# Reshaping a nanobody against interleukin-27 subunit beta-like

The target is interleukin-27 subunit beta-like, from Eutheria.

Target sequence: PPAAPALPRVRCRAPRYPVAVDCSWTLPSALSTTRPVAFIATYRLGMAAHEESRPCLQPTPEATSCSIEDIRMFSLAPYVLNVTAVHPWGASSSFLPFKAENI

Starting nanobody, numbered sequentially along the chain: QVQLQESGGGLVQPGGSLRLSCAASGSISRFILSGWYRQTPGNQRELVATIFIGGSTYYADSLKGRFTISRENAENTVYLQMNSLKPEDTAIYYCKYFVASPRTGYAEYWGQGTQVTVSS

Predicted structure:
């Protein structure tokens, strides 16, 4: 189907503060058995769309997790993680703002 | 600023074969997915085959194993080998590249299309 797929459900934690933020996600629909999927995980500092995004490090393109290893603590603006699920007919994106010191 | 150059289309008799190529040039960031789609007049563009960065492939069920997608990483070129062609395969075939992008998260690029005509 060409319709937008289910949005990834994203969570982030900083159990290794201040070394890294670890994020993970799930797809709530049955995409896994009939369609291959890859993920693009990126982040930026701030809510403005013009800010340059950097990769959230994934072990493989199919992985449902990533790490941010260059955290800046106590920023006035939040980090925003973007996870895009990509399948043959299209893509869908989820955005998660967070402050590294609060997670 | 990715440019896609499609080639390999043309006229072929039923049962024949064609190999489509789509070469990507320009500033290609991280490749995620590429593939071939086709369109007949009055219809929506339909999936033919895709290949992901990790090498996995996906084909529309209607192909019944007649088509094979492959990718040459060093040259940023994706191929569609089409065998046992039938008149219903007549269509404009488009290639697509889907890449990660620093500003928007991702970018999607389409070729101009190449006509495949299967007739006796």
């Amino acid at each position: 189907p060409p319709a937008a797929p289910a949005l990834p459900r994203v969570r982030c934690r900083a159990p290794r503060y201040p070394v890294a933020v670890d994020c993970s996600w799930t797809l709530p629909s049955a995409l896994s058995t009939t369609r291959p999927v890859a993920f693009i995980a990126t982040y930026r500092l701030g809510m403005a769309a013009h800010e340059e995004s950097r990769p959230c490090l994934q072990p493989t393109p199919e992985a449902t997790s990533c790490s941010i290893e260059d955290i800046r603590m106590f920023s006035l603006a939040p980090y925003v993680l973007n996870v895009t699920a990509v399948h043959p007919w299209g893509a869908s994106s989820s955005f998660l703002p967070f402050k590294a010191e609060n997670i | 600023q990715v440019q896609l150059q499609e080639s390999g289309g043309g006229l072929v008799q039923p049962g024949g074969s064609l190999r489509l190529s789509c070469a990507a040039s320009g500033s290609i960031s991280r490749f995620i997915l590429s593939g071939w789609y086709r369109q007949t007049p009055g219809n929506q563009r339909e999936l033919v085959a895709t290949i992901f960065i990790g090498g996995s492939t996906y084909y529309a069920d209607s192909l019944k194993g007649r088509f094979t997608i492959s990718r040459e990483n060093a040259e940023n070129t994706v191929y569609l080998q089409m065998n046992s062609l039938k008149p219903e395969d007549t269509a404009i075939y488009y290639c697509k590249y889907f890449v990660a992008s620093p500003r928007t998260g991702y970018a999607e690029y389409w070729g101009q299309g190449t006509q495949v005509t299967v007739s006796s």

Every structure and outcome here is a computed prediction, and none comes from a binding measurement.

## The CDR3 tip and CDR1

Step 1. Would the P102R and R103G variant be a stronger or a weaker candidate for binding?

Result: Neither; it is predicted to be equivalent, so the starting design stays. In CDR3, Pro102 makes a backbone-to-backbone hydrogen bond with the target's Ser53, which Arg102 only grazes. Gly103 gives up the faint contacts of Arg103 with the target's Ala49 and Glu52. The contacts don't explain why these losses cost nothing.

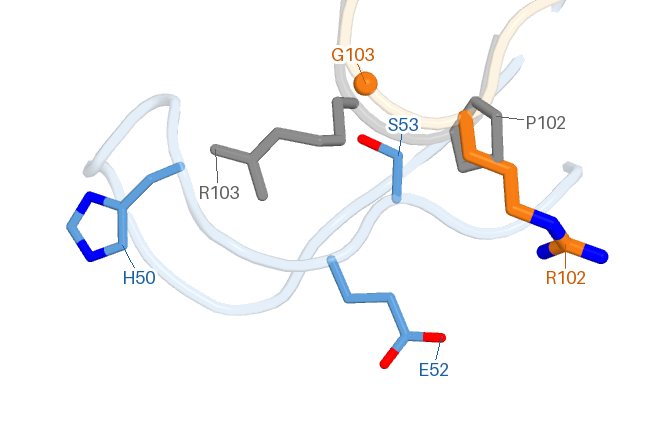
P102R and R103G near the target's His50, Glu52 and Ser53, with old side chains gray, new ones orange and target residues blue. Only one of the repeated predictions is pictured each time, with dashes for its possible hydrogen bonds; the text counts only contacts that most of the models share.

Step 2. How should I32L and L33Y together affect binding?

Result: Binding is likely to be severely impaired, and both are dropped. In CDR1, Ile32 rests against the target's Ile40 and Val86, and Leu33 also meets Val86. The variant has no reliable bound position. This hydrophobic strand surface may need a close match in shape, though either substitution could be responsible.

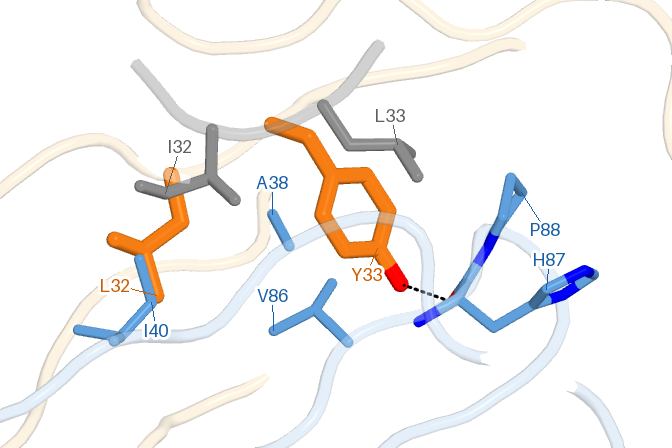
I32L and L33Y beside the target's Ile40, Val86 and Pro88.

## CDR2 and the target's strands

Step 3. Would G54N leave the nanobody binding any differently?

Result: Yes, more weakly in the prediction, so glycine stays. Gly54 in CDR2 just brushes the target's Glu62, while Asn54 hydrogen-bonds to it. The binder's Tyr37 also gains contact with the target's Trp89. However, Phe52 and Tyr58 lose the target's Pro36, and Ile32 loses Val86. A side chain here may disturb the loop enough to outweigh the new bond.

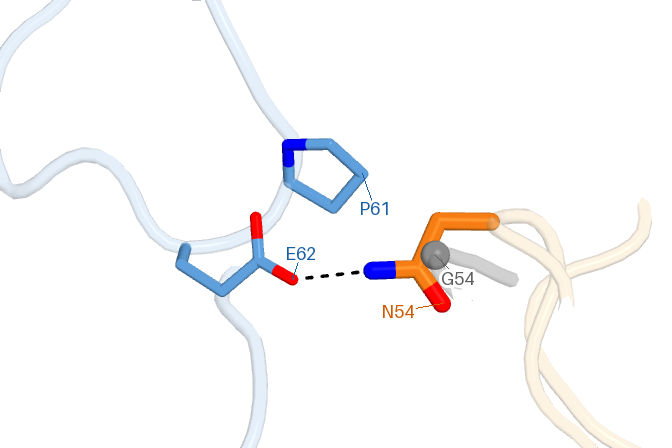
G54N next to the target's Pro61 and Glu62.

Step 4. Is the F98L and A100P variant a stronger binder?

Result: No, it is expected to bind about as well, and it is not kept. Phe98 in CDR3 covers the target's Ile40, Val86 and Ala91, whereas the smaller Leu98 reaches only Ala91. Pro100, like alanine, skims Ile40. Other binder residues may compensate: Phe52 gains Val86, Ile53 gains Ile40, and Tyr106 hydrogen-bonds to the backbone of Ala91.

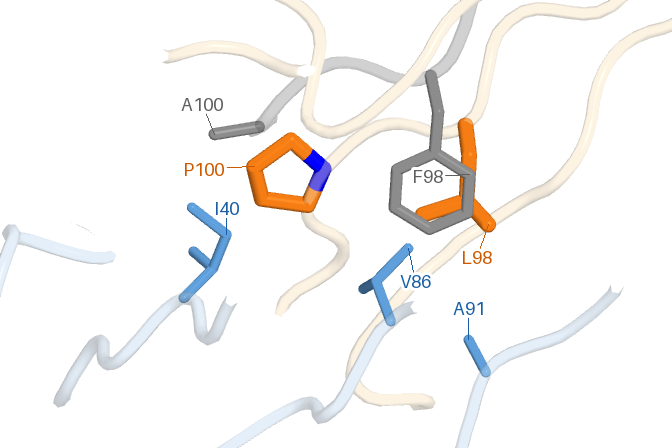
F98L and A100P with the target's Ile40, Val86 and Ala91.

Step 5. Does the I32V and L33Y variant outperform the best design so far?

Result: No, it is predicted to underperform badly and is set aside. No dependable complex emerges to preserve the CDR1 contacts with the target's Ile40 and Val86. Tyr33 is shared with step 2, suggesting that its ring is too bulky here, but it is never tested alone.

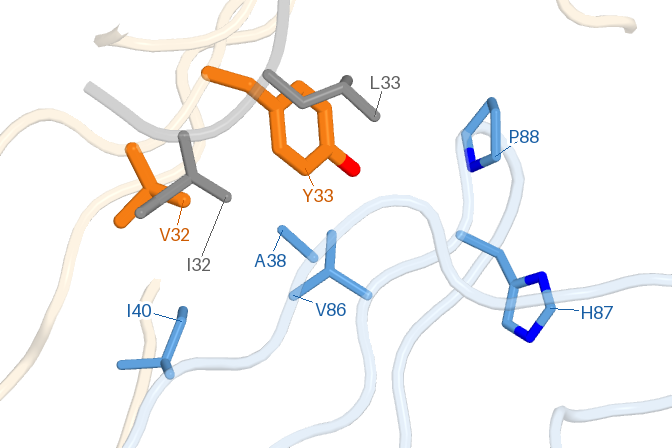
I32V and L33Y near the target's Ile40, Val86 and Pro88.

## CDR3 at the target's Ser53 loop

Step 6. Is P102L a gain or a loss for binding?

Result: A predicted gain, and this becomes the best design so far. Leu102 keeps proline's backbone hydrogen bond with the target's Ser53 and adds side-chain packing against Ser53, Arg54 and Pro55. Leucine extends farther than proline, so the benefit probably comes from burying more nonpolar surface against this loop.

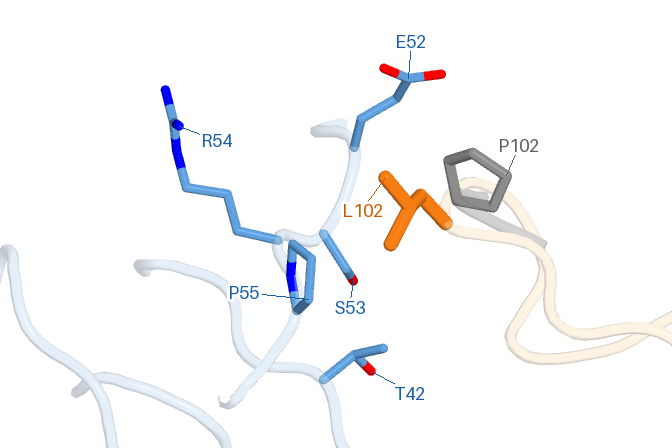
P102L alongside the target's Ser53, Arg54 and Pro55.

Step 7. Would S101N make a stronger or a weaker candidate?

Result: Neither; the two look equivalent in the model, and serine stays. Neither Ser101 nor Asn101 has a lasting contact with the target. Exchanging small polar residues at this CDR3 position seems to leave the interface undisturbed.

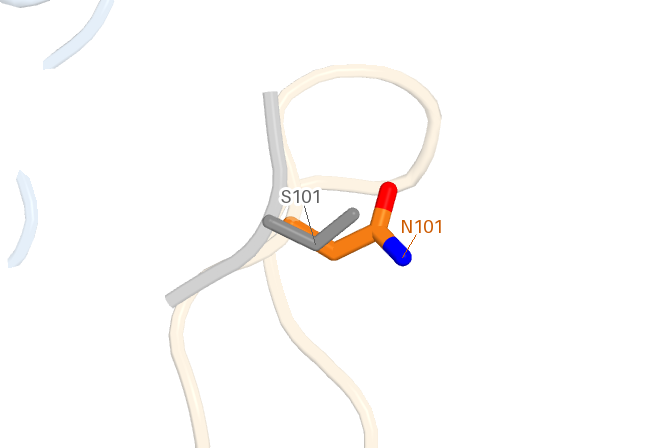
S101N, with no target residue close enough to be drawn.

## Around the target's Val86 and Pro88

Step 8. What binding outcome is expected from G54D with Y58E?

Result: Binding is likely to be greatly impaired, so neither is adopted. Tyr58 in CDR2 lies against the target's Pro36, Pro88 and Trp89, and Gly54 sits near its Glu62. The variant cannot be placed with confidence. Glutamate is a poor substitute for an aromatic ring among those nonpolar rings, and Asp54 could repel Glu62. Either or both may matter.

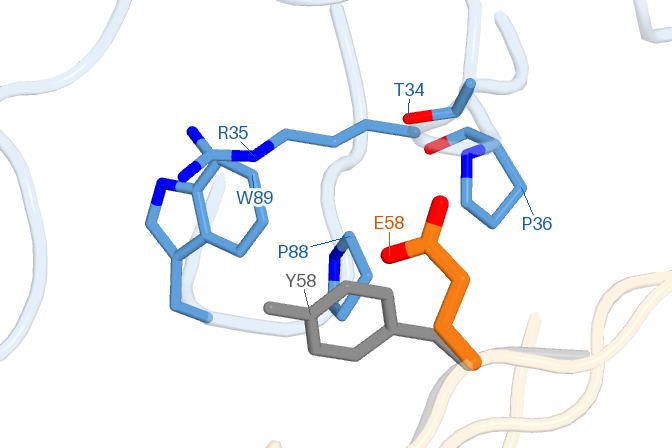
Y58E, overlaid on the earlier design's pose, near the target's Pro36, Pro88 and Trp89.

Step 9. Would F98Y change how the nanobody binds?

Result: Yes, it is predicted to bind more weakly, and Phe98 stays. In the current design, phenylalanine contacts the target's Val86 and Ala91, while tyrosine retains only Val86. The binder's Tyr106 picks up Ala91, but Ala100 loses the target's Ile40. The added hydroxyl finds no hydrogen-bond partner on the target and may crowd this nonpolar patch.

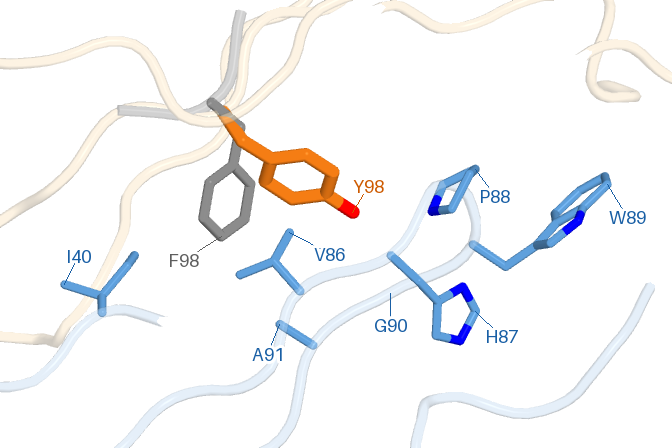
F98Y among the target's Ile40, Val86 and Ala91.

Step 10. Is the F52S and L102Q variant a stronger binder?

Result: No, it is modelled as weaker and is not kept. Phe52 in CDR2 spans the target's Pro36, Val37, Ala38, Val86, His87 and Pro88. Serine reaches only Val37, and the binder's Tyr58 loses Pro36. Gln102 keeps the backbone bond with the target's Ser53 and adds another hydrogen bond to it, but loses leucine's packing. Both sites give up nonpolar contact, so the cost may be shared.

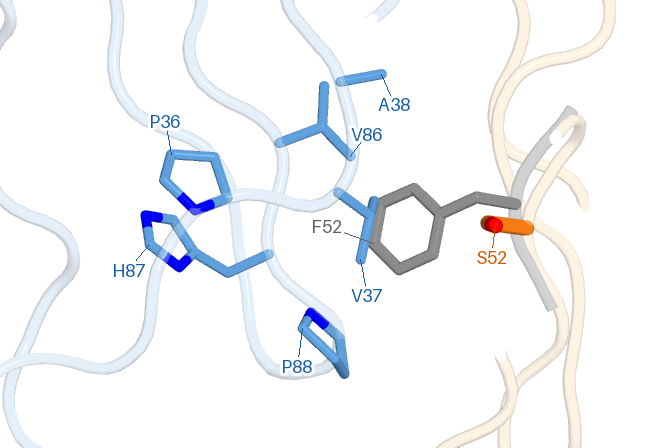
F52S facing the target's Pro36, Val37, Val86 and Pro88.

Step 11. Does Y106W outperform the best design so far?

Result: No, they are predicted to perform alike, and tyrosine stays. Both side chains at this CDR3 position lean on the target's Thr84. The larger indole finds no additional partner, and the binder's Tyr58 loses the target's Trp89. Extra aromatic bulk appears to be tolerated without helping.

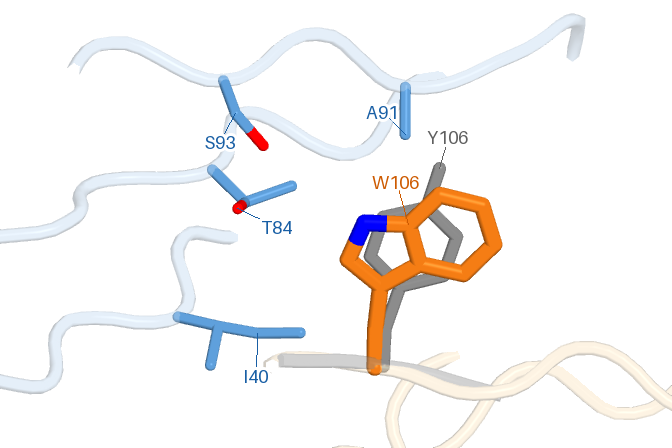
Y106W near the target's Thr84, Ala91 and Ser93.

Step 12. Does F52Q count as a gain or a loss?

Result: A predicted loss, so Phe52 stays. Of the ring's broad footprint on the target, glutamine keeps only Val37, and the binder's Tyr58 again loses the target's Pro36. This substitution stands alone, so it ties the outcome to position 52. A flexible polar chain apparently cannot replace a flat hydrophobic ring here.

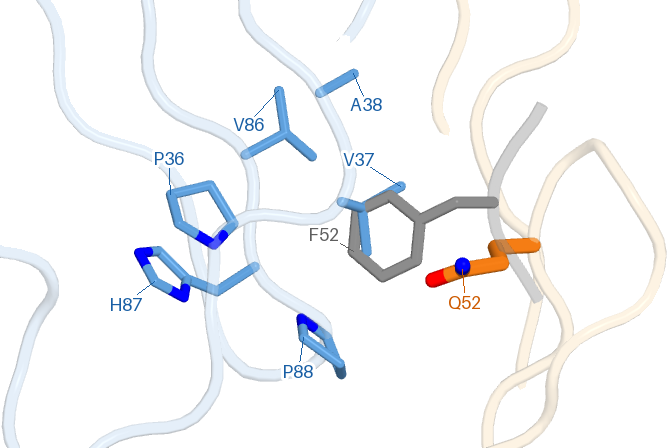
F52Q opposite the target's Pro36, Val37, Val86 and Pro88.

## CDR2 and CDR3 together

Step 13. Would G54D with L102S be a stronger or a weaker candidate?

Result: Much weaker, the prediction suggests, and both are discarded. No convincing bound arrangement is found. Ser102 is probably too short to reproduce leucine's packing on the target's Ser53 loop, while Asp54 would bring negative charge toward the target's Glu62. Both Asp54 variants fare very poorly, though each carries a second substitution.

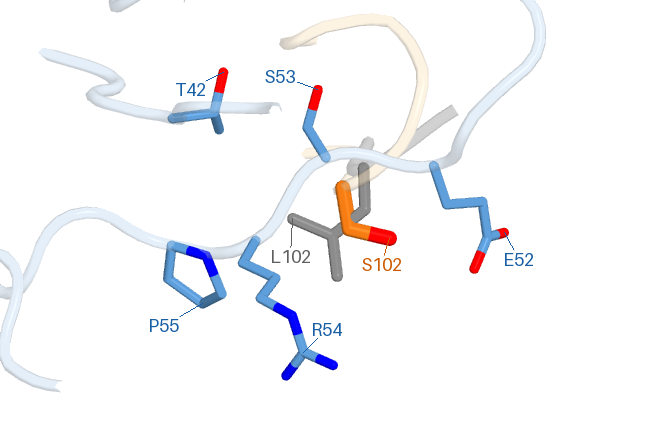
L102S, overlaid on the earlier design's pose, beside the target's Ser53, Arg54 and Pro55.

Step 14. How should F52L and Y106T affect binding?

Result: Binding is likely to be sharply impaired, and the pair is dropped. Leu52 retains only the target's Val37, while Thr106 still meets Thr84. The nanobody shifts: its Lys96 gains a hydrogen bond to the backbone of the target's Pro88, but Tyr58 loses Pro36 and Ala100 loses Ile40. Hydrophobicity alone may not suffice at position 52, although Thr106 could contribute.

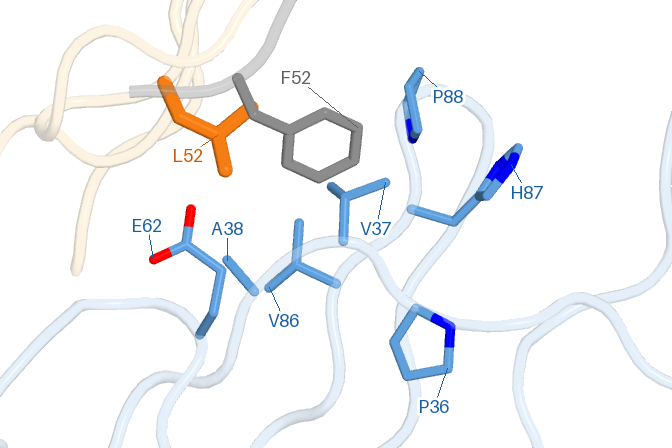
F52L near the target's Pro36, Val37, Val86 and Pro88.

Step 15. Would F52H with L102M bind any differently?

Result: Yes, far more weakly in the model, so neither is kept. Met102 preserves the backbone bond with the target's Ser53 and the packing on Arg54 and Pro55, though not on Ser53 itself. His52 holds only the target's Val37, and the binder's Tyr58 loses Pro36. Histidine's smaller, more polar ring is the likelier cause, but the pair cannot prove it.

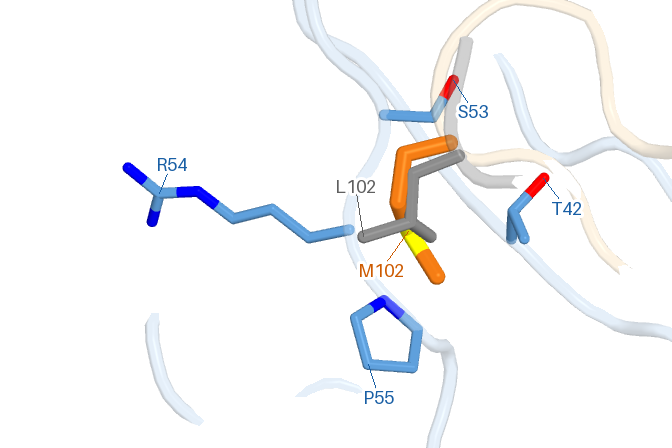
L102M beside the target's Ser53, Arg54 and Pro55.

Step 16. Is the I53V and Y106S variant a stronger binder?

Result: No, it is expected to bind about as well, and the design is unchanged. Val53 in CDR2 keeps isoleucine's contact with the target's Pro61. Ser106 leaves the target's Thr84 and only grazes Ile40, while the binder's Tyr58 loses Trp89. A large side chain at 106 seems dispensable, which points toward Leu52 as the main problem in step 14.

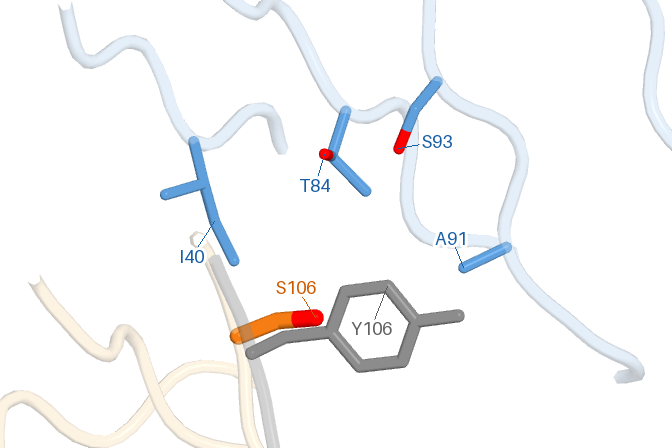
Y106S near the target's Ile40, Thr84 and Ala91.

## CDR1 and the base of CDR3

Step 17. Does the F31P and F98I variant outperform the best design so far?

Result: Yes, it is predicted to outperform it, and both substitutions are kept. Neither Phe31 nor Pro31 in CDR1 steadily contacts the target. Ile98 keeps the target's Val86 and gives up Ala91, which the binder's Tyr106 takes over. Tyr98 produced the same handover with a poorer outcome, so that alone cannot explain the gain. Proline may stiffen CDR1, or isoleucine may fit better; their effects are not separated.

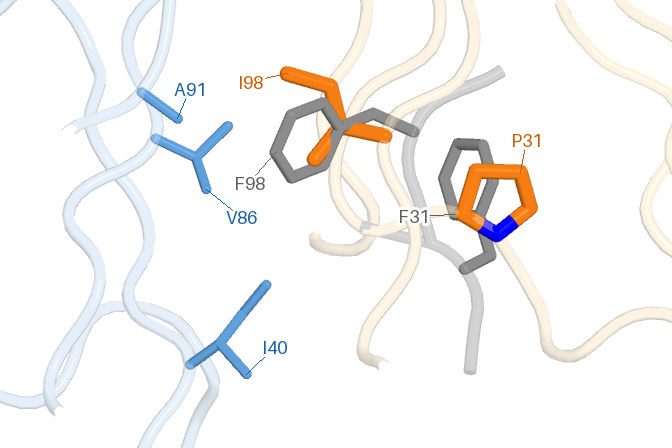
F31P and F98I, shown with the target's Ile40, Val86 and Ala91.

## The whole interface

The best design overall carries F31P, F98I and P102L. It is predicted to bind far better than the starting nanobody, with moderate confidence in the modelled interface.

Final sequence: QVQLQESGGGLVQPGGSLRLSCAASGSISRPILSGWYRQTPGNQRELVATIFIGGSTYYADSLKGRFTISRENAENTVYLQMNSLKPEDTAIYYCKYIVASLRTGYAEYWGQGTQVTVSS

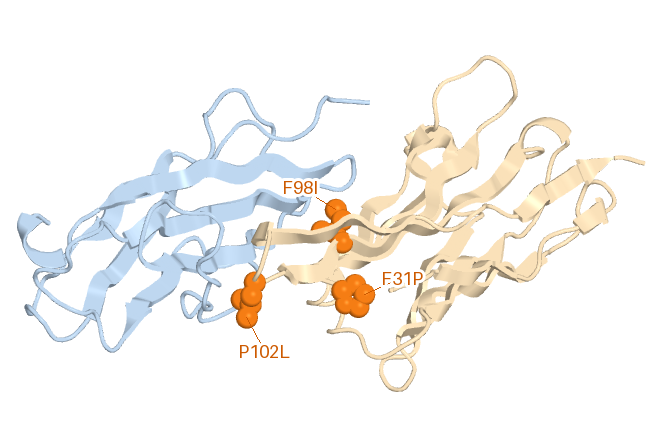
The final complex, with the target pale blue, the nanobody pale orange and the side chains that differ from the start as orange spheres.

The predictions favor nonpolar coverage of the target's surface around Pro36, Val86 and Pro88. The binder's Phe52 is central, and every variant replacing it fares worse. Tyr58 lies against the target's Pro36, Pro88 and Trp89. The unchanged Leu47 and Thr50 also pack on Pro88, and Tyr37 hydrogen-bonds to its backbone.

On the target's Ile40 and Val86, the favored binder residues are aliphatic: Ile32, Leu33 and Ile98, the last in combination with Pro31. At the target's Ser53 loop, Leu102 combines backbone hydrogen bonding with hydrophobic packing. Binder positions 101 and 106 look more forgiving.

The predictions argue against replacing Gly54 or Phe52 and against tyrosine at 98. Tyr33 and Glu58 are also suspect, though both appear only in paired substitutions. Here, a new hydrogen bond does not appear to make up for lost packing.